Nanobody designs against a Death-on-curing protein

The target is a Death-on-curing protein from unclassified Acidobacteriota, possibly a single domain of it: MTSCRADPGEFLFYQTEDGRTRLQVRMEGETVWLSHRDMAELFQTTKQNVNLHIQNIFDEGELTPEANVKDYVTVQTEGSRQVERRVAHCNLDVIISVGYRVKSLRV

The starting nanobody, numbered sequentially along its chain, was: QVQLVESGGGLVQAEGSLRLSCLVSGDSISDNNVGWYRQAPGKQREFVARIDYRGSTRYADSVRGRFTISKDNSKKTLYLQMGSLQPEDTAVYYCRLLSDSTYWGQGTQVTVSS

Folding the sequences together gives this model.
Amino acid sequence: MTSCRADPGEFLFYQTEDGRTRLQVRMEGETVWLSHRDMAELFQTTKQNVNLHIQNIFDEGELTPEANVKDYVTVQTEGSRQVERRVAHCNLDVIISVGYRVKSLRV
Amino acid sequence: QVQLVESGGGLVQAEGSLRLSCLVSGDSISDNNVGWYRQAPGKQREFVARIDYRGSTRYADSVRGRFTISKDNSKKTLYLQMGSLQPEDTAVYYCRLLSDSTYWGQGTQVTVSS
């Protein structure tokens, strides 16, 4: 393991209140960052539903992507190959807003 | 690799019509949220129209009733039919796909002359 990783960041593990979900939460810039898939797991919903809420948050002007989104390079398996993909991560402000929107729609 | 390629822009007279197309490769247009955005000179990029993964559409107030968004999943193409065009619709129009990340096309210029 080298200390020269391109995107090291600090990580925290978070476990949901029901104990079912364990997330690896990236910490950078005095905030936390989660991918869309992480938020889907956190809120017990689909990635597509999370993406809908993110889209609405930005289109409605509640938050801006420039201030609230960063891409991190991840390695993903596609068939028999591993590829590096740029995956968007959202900061705490977006995470909170998605959470409210998911709760509102489920109620 | 996800790529979005817009086409169909051009110069058109006021009250004219244009149809923009966006070919999506490397991801599914049917499973993701897709939309059109535009940026006029000196202004921020703004929302125009979108279709979510369920097929529900939404429009900015400034284009409601004049623009129609649609998609053809088999052709992996997103469309924007623009009618009753006005000079204030002049902008670079961008296709967007939101999946594991946000993907943008290169943009296509629409210029509406009076």

All structures and changes in binding described here are computational predictions, and none was checked by experiment.

Round 1 introduced V34A/Y53V/R54M/D100G into the nanobody. V34 grazed target Q55, R54 grazed target L52, and Y53 rested against target Q48, N49 and L52. D100, in CDR3, formed a salt bridge with target K47 and a backbone hydrogen bond with A88. Predicted binding was greatly reduced, and the starting design remained the parent sequence. The variant could not be placed reliably on the target. Losing the aromatic ring and the acid were both plausible causes.

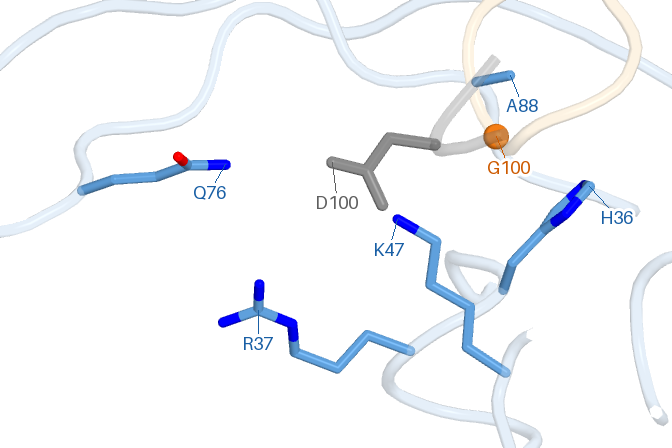
D100G near target H36, K47 and A88, with the old side chain in gray, the new one in orange and target residues in blue. Each close-up shows one of several predicted models, with close polar atoms joined by dashes; the description keeps to bonds found in a majority of the models.

Round 2 tested S101Y, at a CDR3 serine that only brushed target H36, D71 and A88. The calculation disfavored it. No dependable binding pose emerged, so the reason was unclear, although a rigid ring may fit poorly beside these residues.

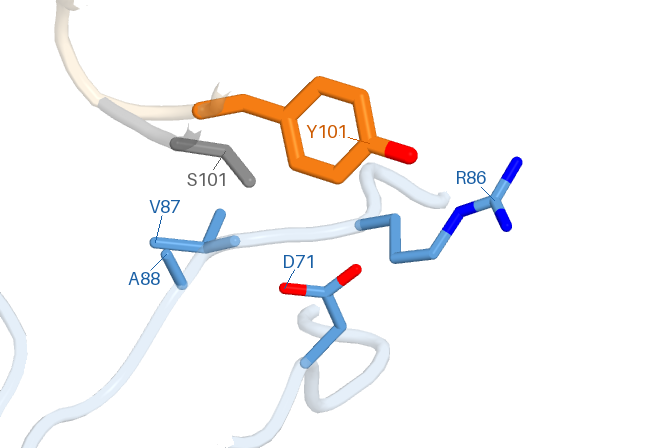
S101Y with target D71, R86, V87 and A88.

Round 3 combined Y53P/R54K/S101K/Y103N. Y53 covered target Q48, N49 and L52, while R54 and S101 made only marginal contact and Y103 made none consistently. This set was strongly disfavored by the calculation, and its position on the target was uncertain. Proline removed a broad contact surface and may have distorted CDR2, but its effect could not be separated from the others.

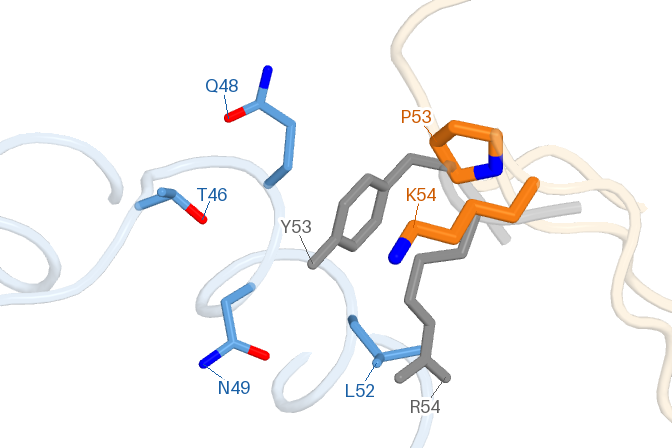
Y53P/R54K, laid onto the earlier design's pose, with target Q48, N49 and L52.

In round 4 the mutations were N33P/V34I/R54Y/L98F. N33 in CDR1 leaned on target Q55, and L98 in CDR3 sat against the helical residues N51, I54 and Q55. V34 and R54 were peripheral. Predicted binding fell sharply, with no trustworthy model of the complex. Phenylalanine may have been too bulky for the leucine's site, or proline may have strained CDR1.

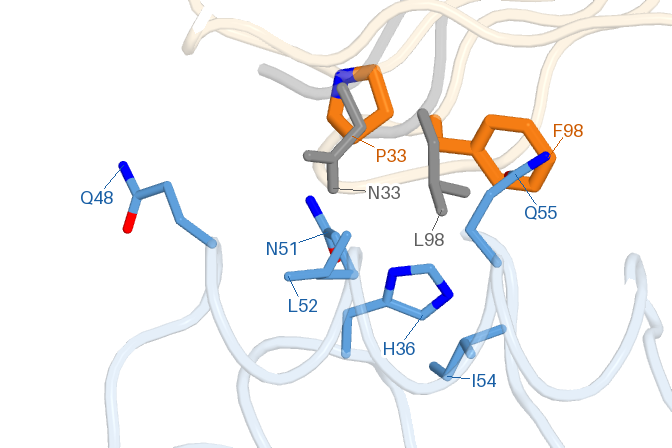
L98F and N33P with target N51, L52, I54 and Q55.

Round 5 tried R54Y/S56Y/L98K/T102D. Of the original residues, only L98 made substantial contact, with target N51, I54 and Q55. R54 skimmed target L52, and S56 and T102 had no lasting partners. Again predicted binding was much reduced and the pose was unresolved. A charged lysine beside the hydrophobic target I54 was one possible cost.

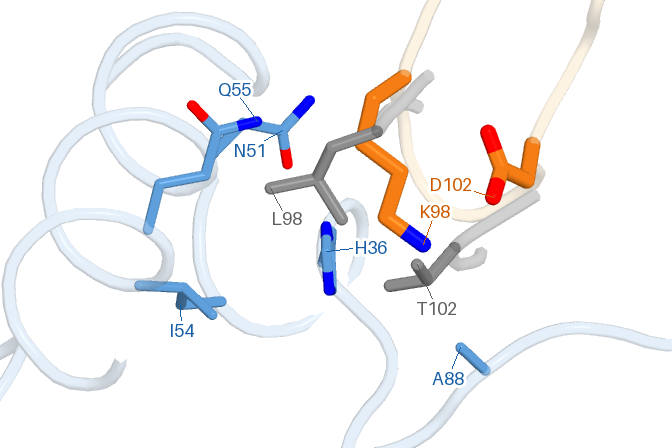
L98K and T102D with target H36, N51, I54, Q55 and A88.

Round 6 made the single mutation D100T, replacing the aspartate that paired with target K47 and met the backbone of A88. The calculation strongly disfavored it and gave no reliable pose. Threonine retains the backbone groups for the A88 hydrogen bond but cannot form a salt bridge, which suggested that the aspartate side chain itself mattered.

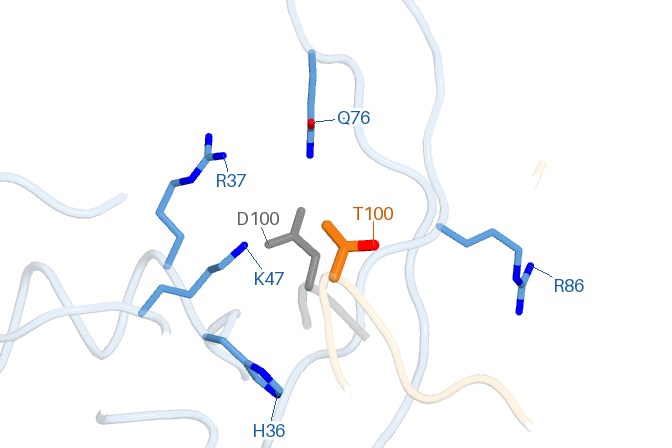
D100T with target H36, R37, K47 and R86.

Round 7 brought together R50F/R96L/D100S/S101L. R50 in CDR2 and R96 in CDR3 both formed salt bridges with target D59 and contacted Q55, and R50 also hydrogen bonded to N56. D100 paired with target K47, while S101 touched the target lightly. A large reduction in predicted binding followed, and no convincing complex was found. Stripping charged partners from both target D59 and K47 offered a likely explanation.

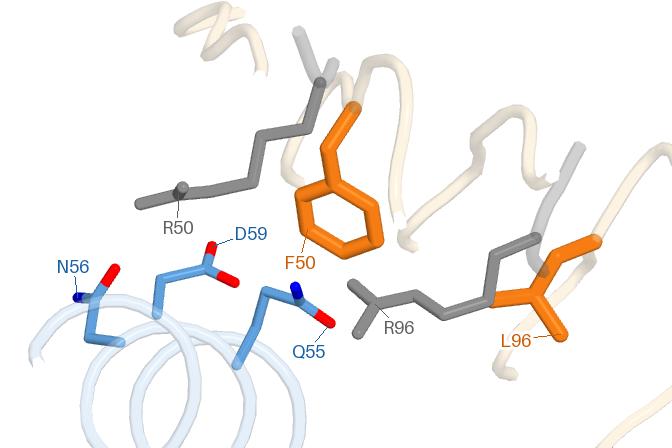
R50F and R96L with target Q55, N56 and D59.

Round 8 returned to the partner of target K47 with D100Y. Predicted binding was reduced, though less severely than with threonine. With no credible pose, that difference went unexplained. Still, a small and a large neutral residue had each fallen short of aspartate, consistent with a need for negative charge here.

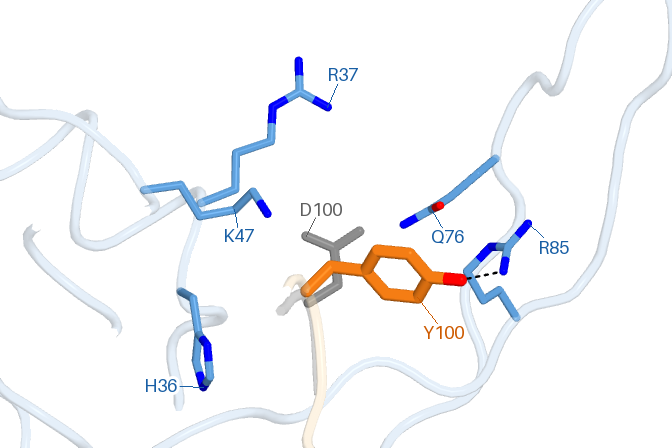
D100Y with target H36, R37, K47 and R85.

Round 9 examined R50S, shortening the arginine that lay against target Q55, hydrogen bonded to N56 and formed a salt bridge with D59. Predicted binding was essentially unchanged, and the parent sequence was kept. S50 made no persistent contact, so the arginine appeared dispensable despite its interactions. Binder Y37 and R96 may have satisfied target D59 well enough, or the cost of burying the arginine may have offset its bonds.

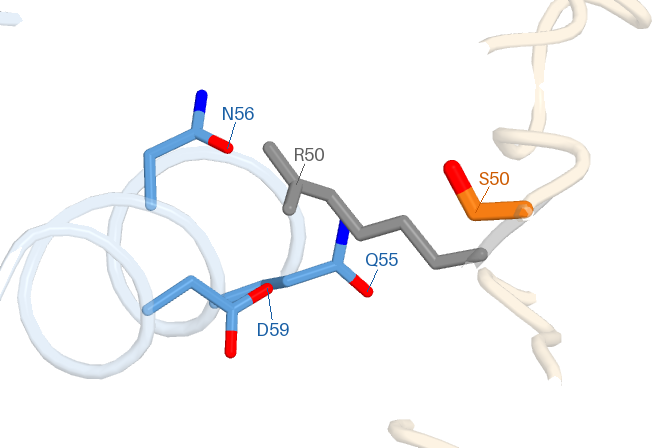
R50S with target Q55, N56 and D59.

Round 10 applied N33P/R54D/L98Y/S101N. N33 and L98 both met target Q55, with L98 also reaching N51 and I54, whereas R54 and S101 were at the fringe. The combination was heavily disfavored by the calculation and could not be positioned with confidence. As in round 4, proline at 33 came with an aromatic residue at 98, so neither could be blamed individually.

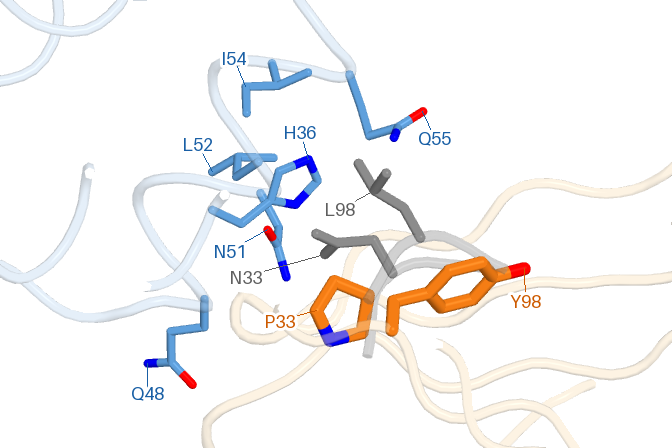
L98Y and N33P with target N51, L52, I54 and Q55.

Round 11 tested N33P/R96S/D100R/Y103L. N33 and R96 contacted target Q55, R96 and D100 formed salt bridges with target D59 and K47 respectively, and Y103 had no regular contact. Predicted binding dropped steeply, leaving no dependable structure. Arginine at 100 would probably repel target K47, although the lost partner for D59 and the proline could also have contributed.

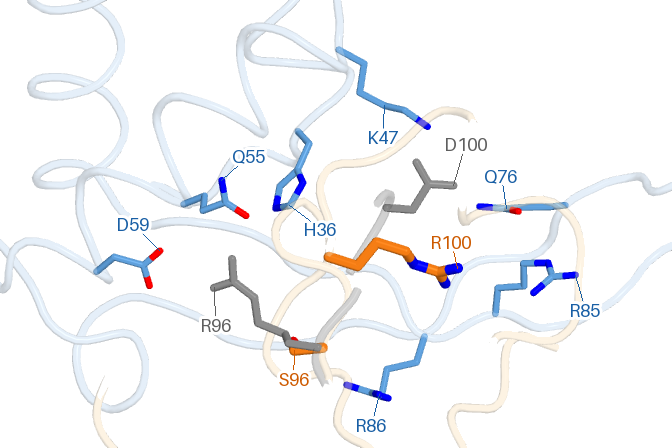
D100R and R96S, laid onto the earlier design's pose, with target K47, Q55, D59 and R86.

Round 12 tried S101R, at the serine lying loosely beside target H36, D71 and A88. Predicted binding improved, and this variant became the parent sequence. R101 formed a salt bridge with target D71 and lay along R86 and A88 on the target's strands. Its long, flexible side chain probably reached the acid in a way that neither serine nor tyrosine could. The gain came despite the nearby positive charge of target R86 and the loss of the salt bridge between binder R96 and target D59.

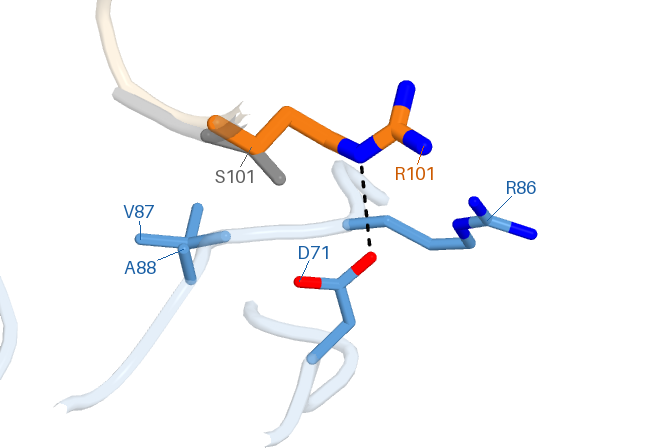
S101R with target D71, R86, V87 and A88.

Round 13 made R101G, removing the side chain that paired with target D71 and rested on R86 and A88. Compared with the new parent sequence, predicted binding was greatly reduced, and the pose became uncertain. This supported a real role for the arginine, though glycine may also have loosened CDR3.

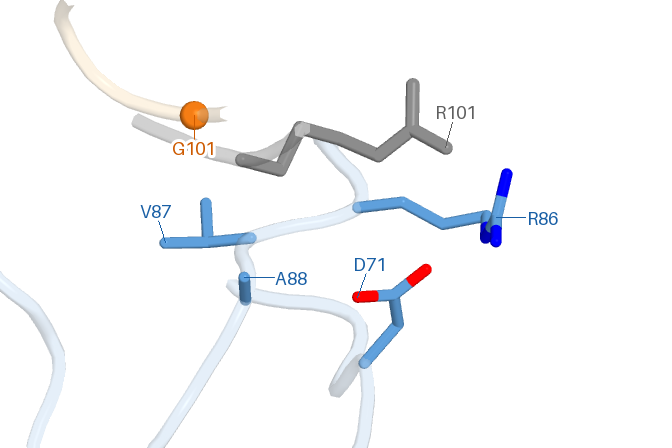
R101G with target D71, R86, V87 and A88.

Round 14 introduced R50H/R58K/L98I/T102L. R50 engaged target Q55, N56 and D59, and R58 only skirted N56 and E60. L98 now lay against target N51 and Q55, and T102 had no stable contact. The calculation favored the set, and it was carried forward as the parent sequence.

H50 hydrogen bonded to target Q55, N56 and D59, K58 formed a salt bridge with E60, I98 kept the leucine's contacts, and L102 settled against F58 and P65. Elsewhere, binder D31 gained a backbone hydrogen bond to target Q48, binder F47 met target D59 and binder R54 met target L52, while R96 lost its hydrogen bond to Q55. The new charge pair and added hydrophobic contact were plausible sources of the gain, but no mutation was tested alone.

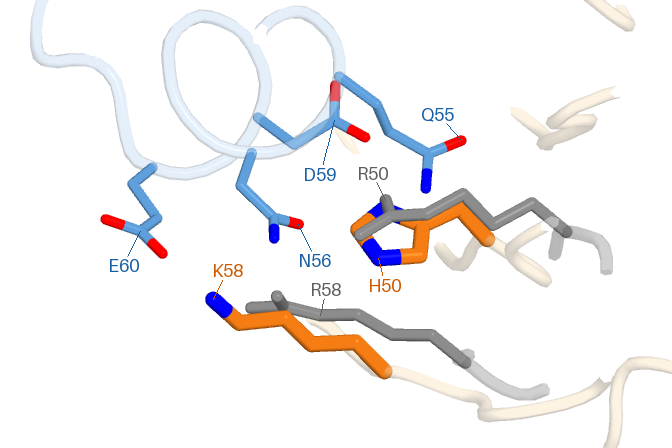
R50H and R58K with target Q55, N56, D59 and E60.

Round 15 altered CDR1 with S28T/D31L/N33S/V34I. S28 had no consistent contact, and D31 made the backbone hydrogen bond to target Q48. N33 hydrogen bonded to the backbone of target N51 and leaned on Q55, which V34 grazed. Predicted binding improved, making this the parent sequence.

T28 and L31 had no lasting contacts, S33 sat against target N51, and I34 still only brushed Q55. Binder I51 gained a backbone hydrogen bond to target Q55 as H50 lost its own, while Y53 and I98 regained contact with target N49 and I54 respectively. The mutated residues' contacts did not explain the gain, which may have come from a subtle reseating of the loops.

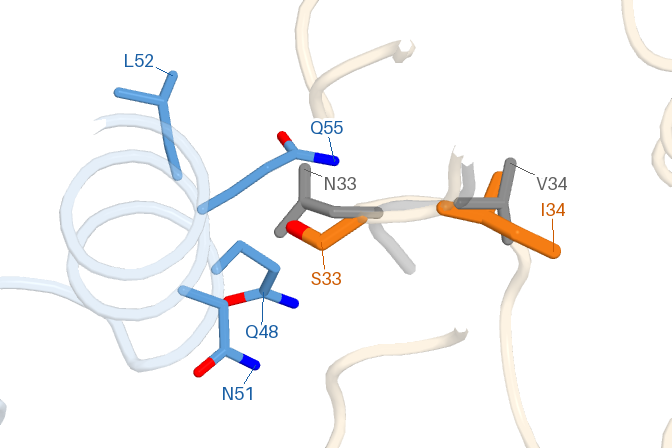
N33S and V34I with target Q48, N51, L52 and Q55.

Round 16 tested R54S/R96L/S99R/D100L. R54 rested on target L52, R96 was once more paired with D59, and S99 made backbone hydrogen bonds to H36 and N51. D100 still held target K47 and A88. The calculation strongly disfavored the variant and found no reliable pose. Removing the aspartate had been costly on its own, and a bulky arginine at 99 may have added to the penalty.

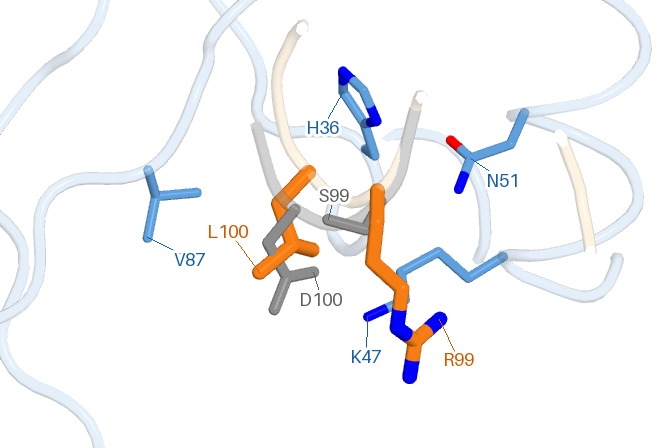
D100L and S99R, laid onto the earlier design's pose, with target H36, K47, N51 and V87.

The best design was therefore that of round 15, carrying S28T/D31L/N33S/V34I/R50H/R58K/L98I/S101R/T102L. Its interface was modelled with confidence, and its predicted binding was greatly improved over the start.

Its sequence was: QVQLVESGGGLVQAEGSLRLSCLVSGDTISLNSIGWYRQAPGKQREFVAHIDYRGSTKYADSVRGRFTISKDNSKKTLYLQMGSLQPEDTAVYYCRLISDRLYWGQGTQVTVSS

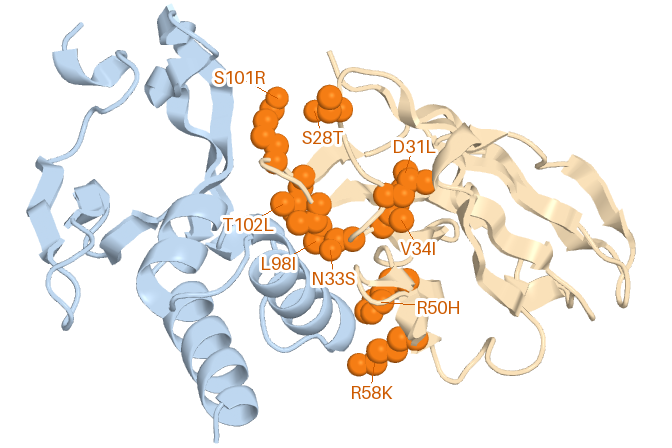
The final complex, with the target in pale blue, the binder in pale orange and side chains that differ from the start as orange spheres.

For this target, the predictions favor a CDR3 with aspartate at 100 to pair with target K47 and arginine at 101 to reach target D71, the choices best supported by single mutations. Next to them, S99 and D100 supply backbone hydrogen bonds to target H36, N51 and A88. With less direct evidence, the predictions favor an aliphatic residue at 98 against target N51, I54 and Q55, tyrosine at 53 over Q48, N49 and L52, lysine at 58 for E60, and leucine at 102 near P65. Target D59 is met by polar partners at binder positions 37, 50 and 96, although 50 need not be arginine.

The predictions argue against neutral replacements for D100 and against tyrosine or glycine at 101. Proline at 33 or 53, aromatic or charged residues at 98, and loss of R96 also call for caution, but these appeared only in disfavored combinations and their individual costs remain unknown.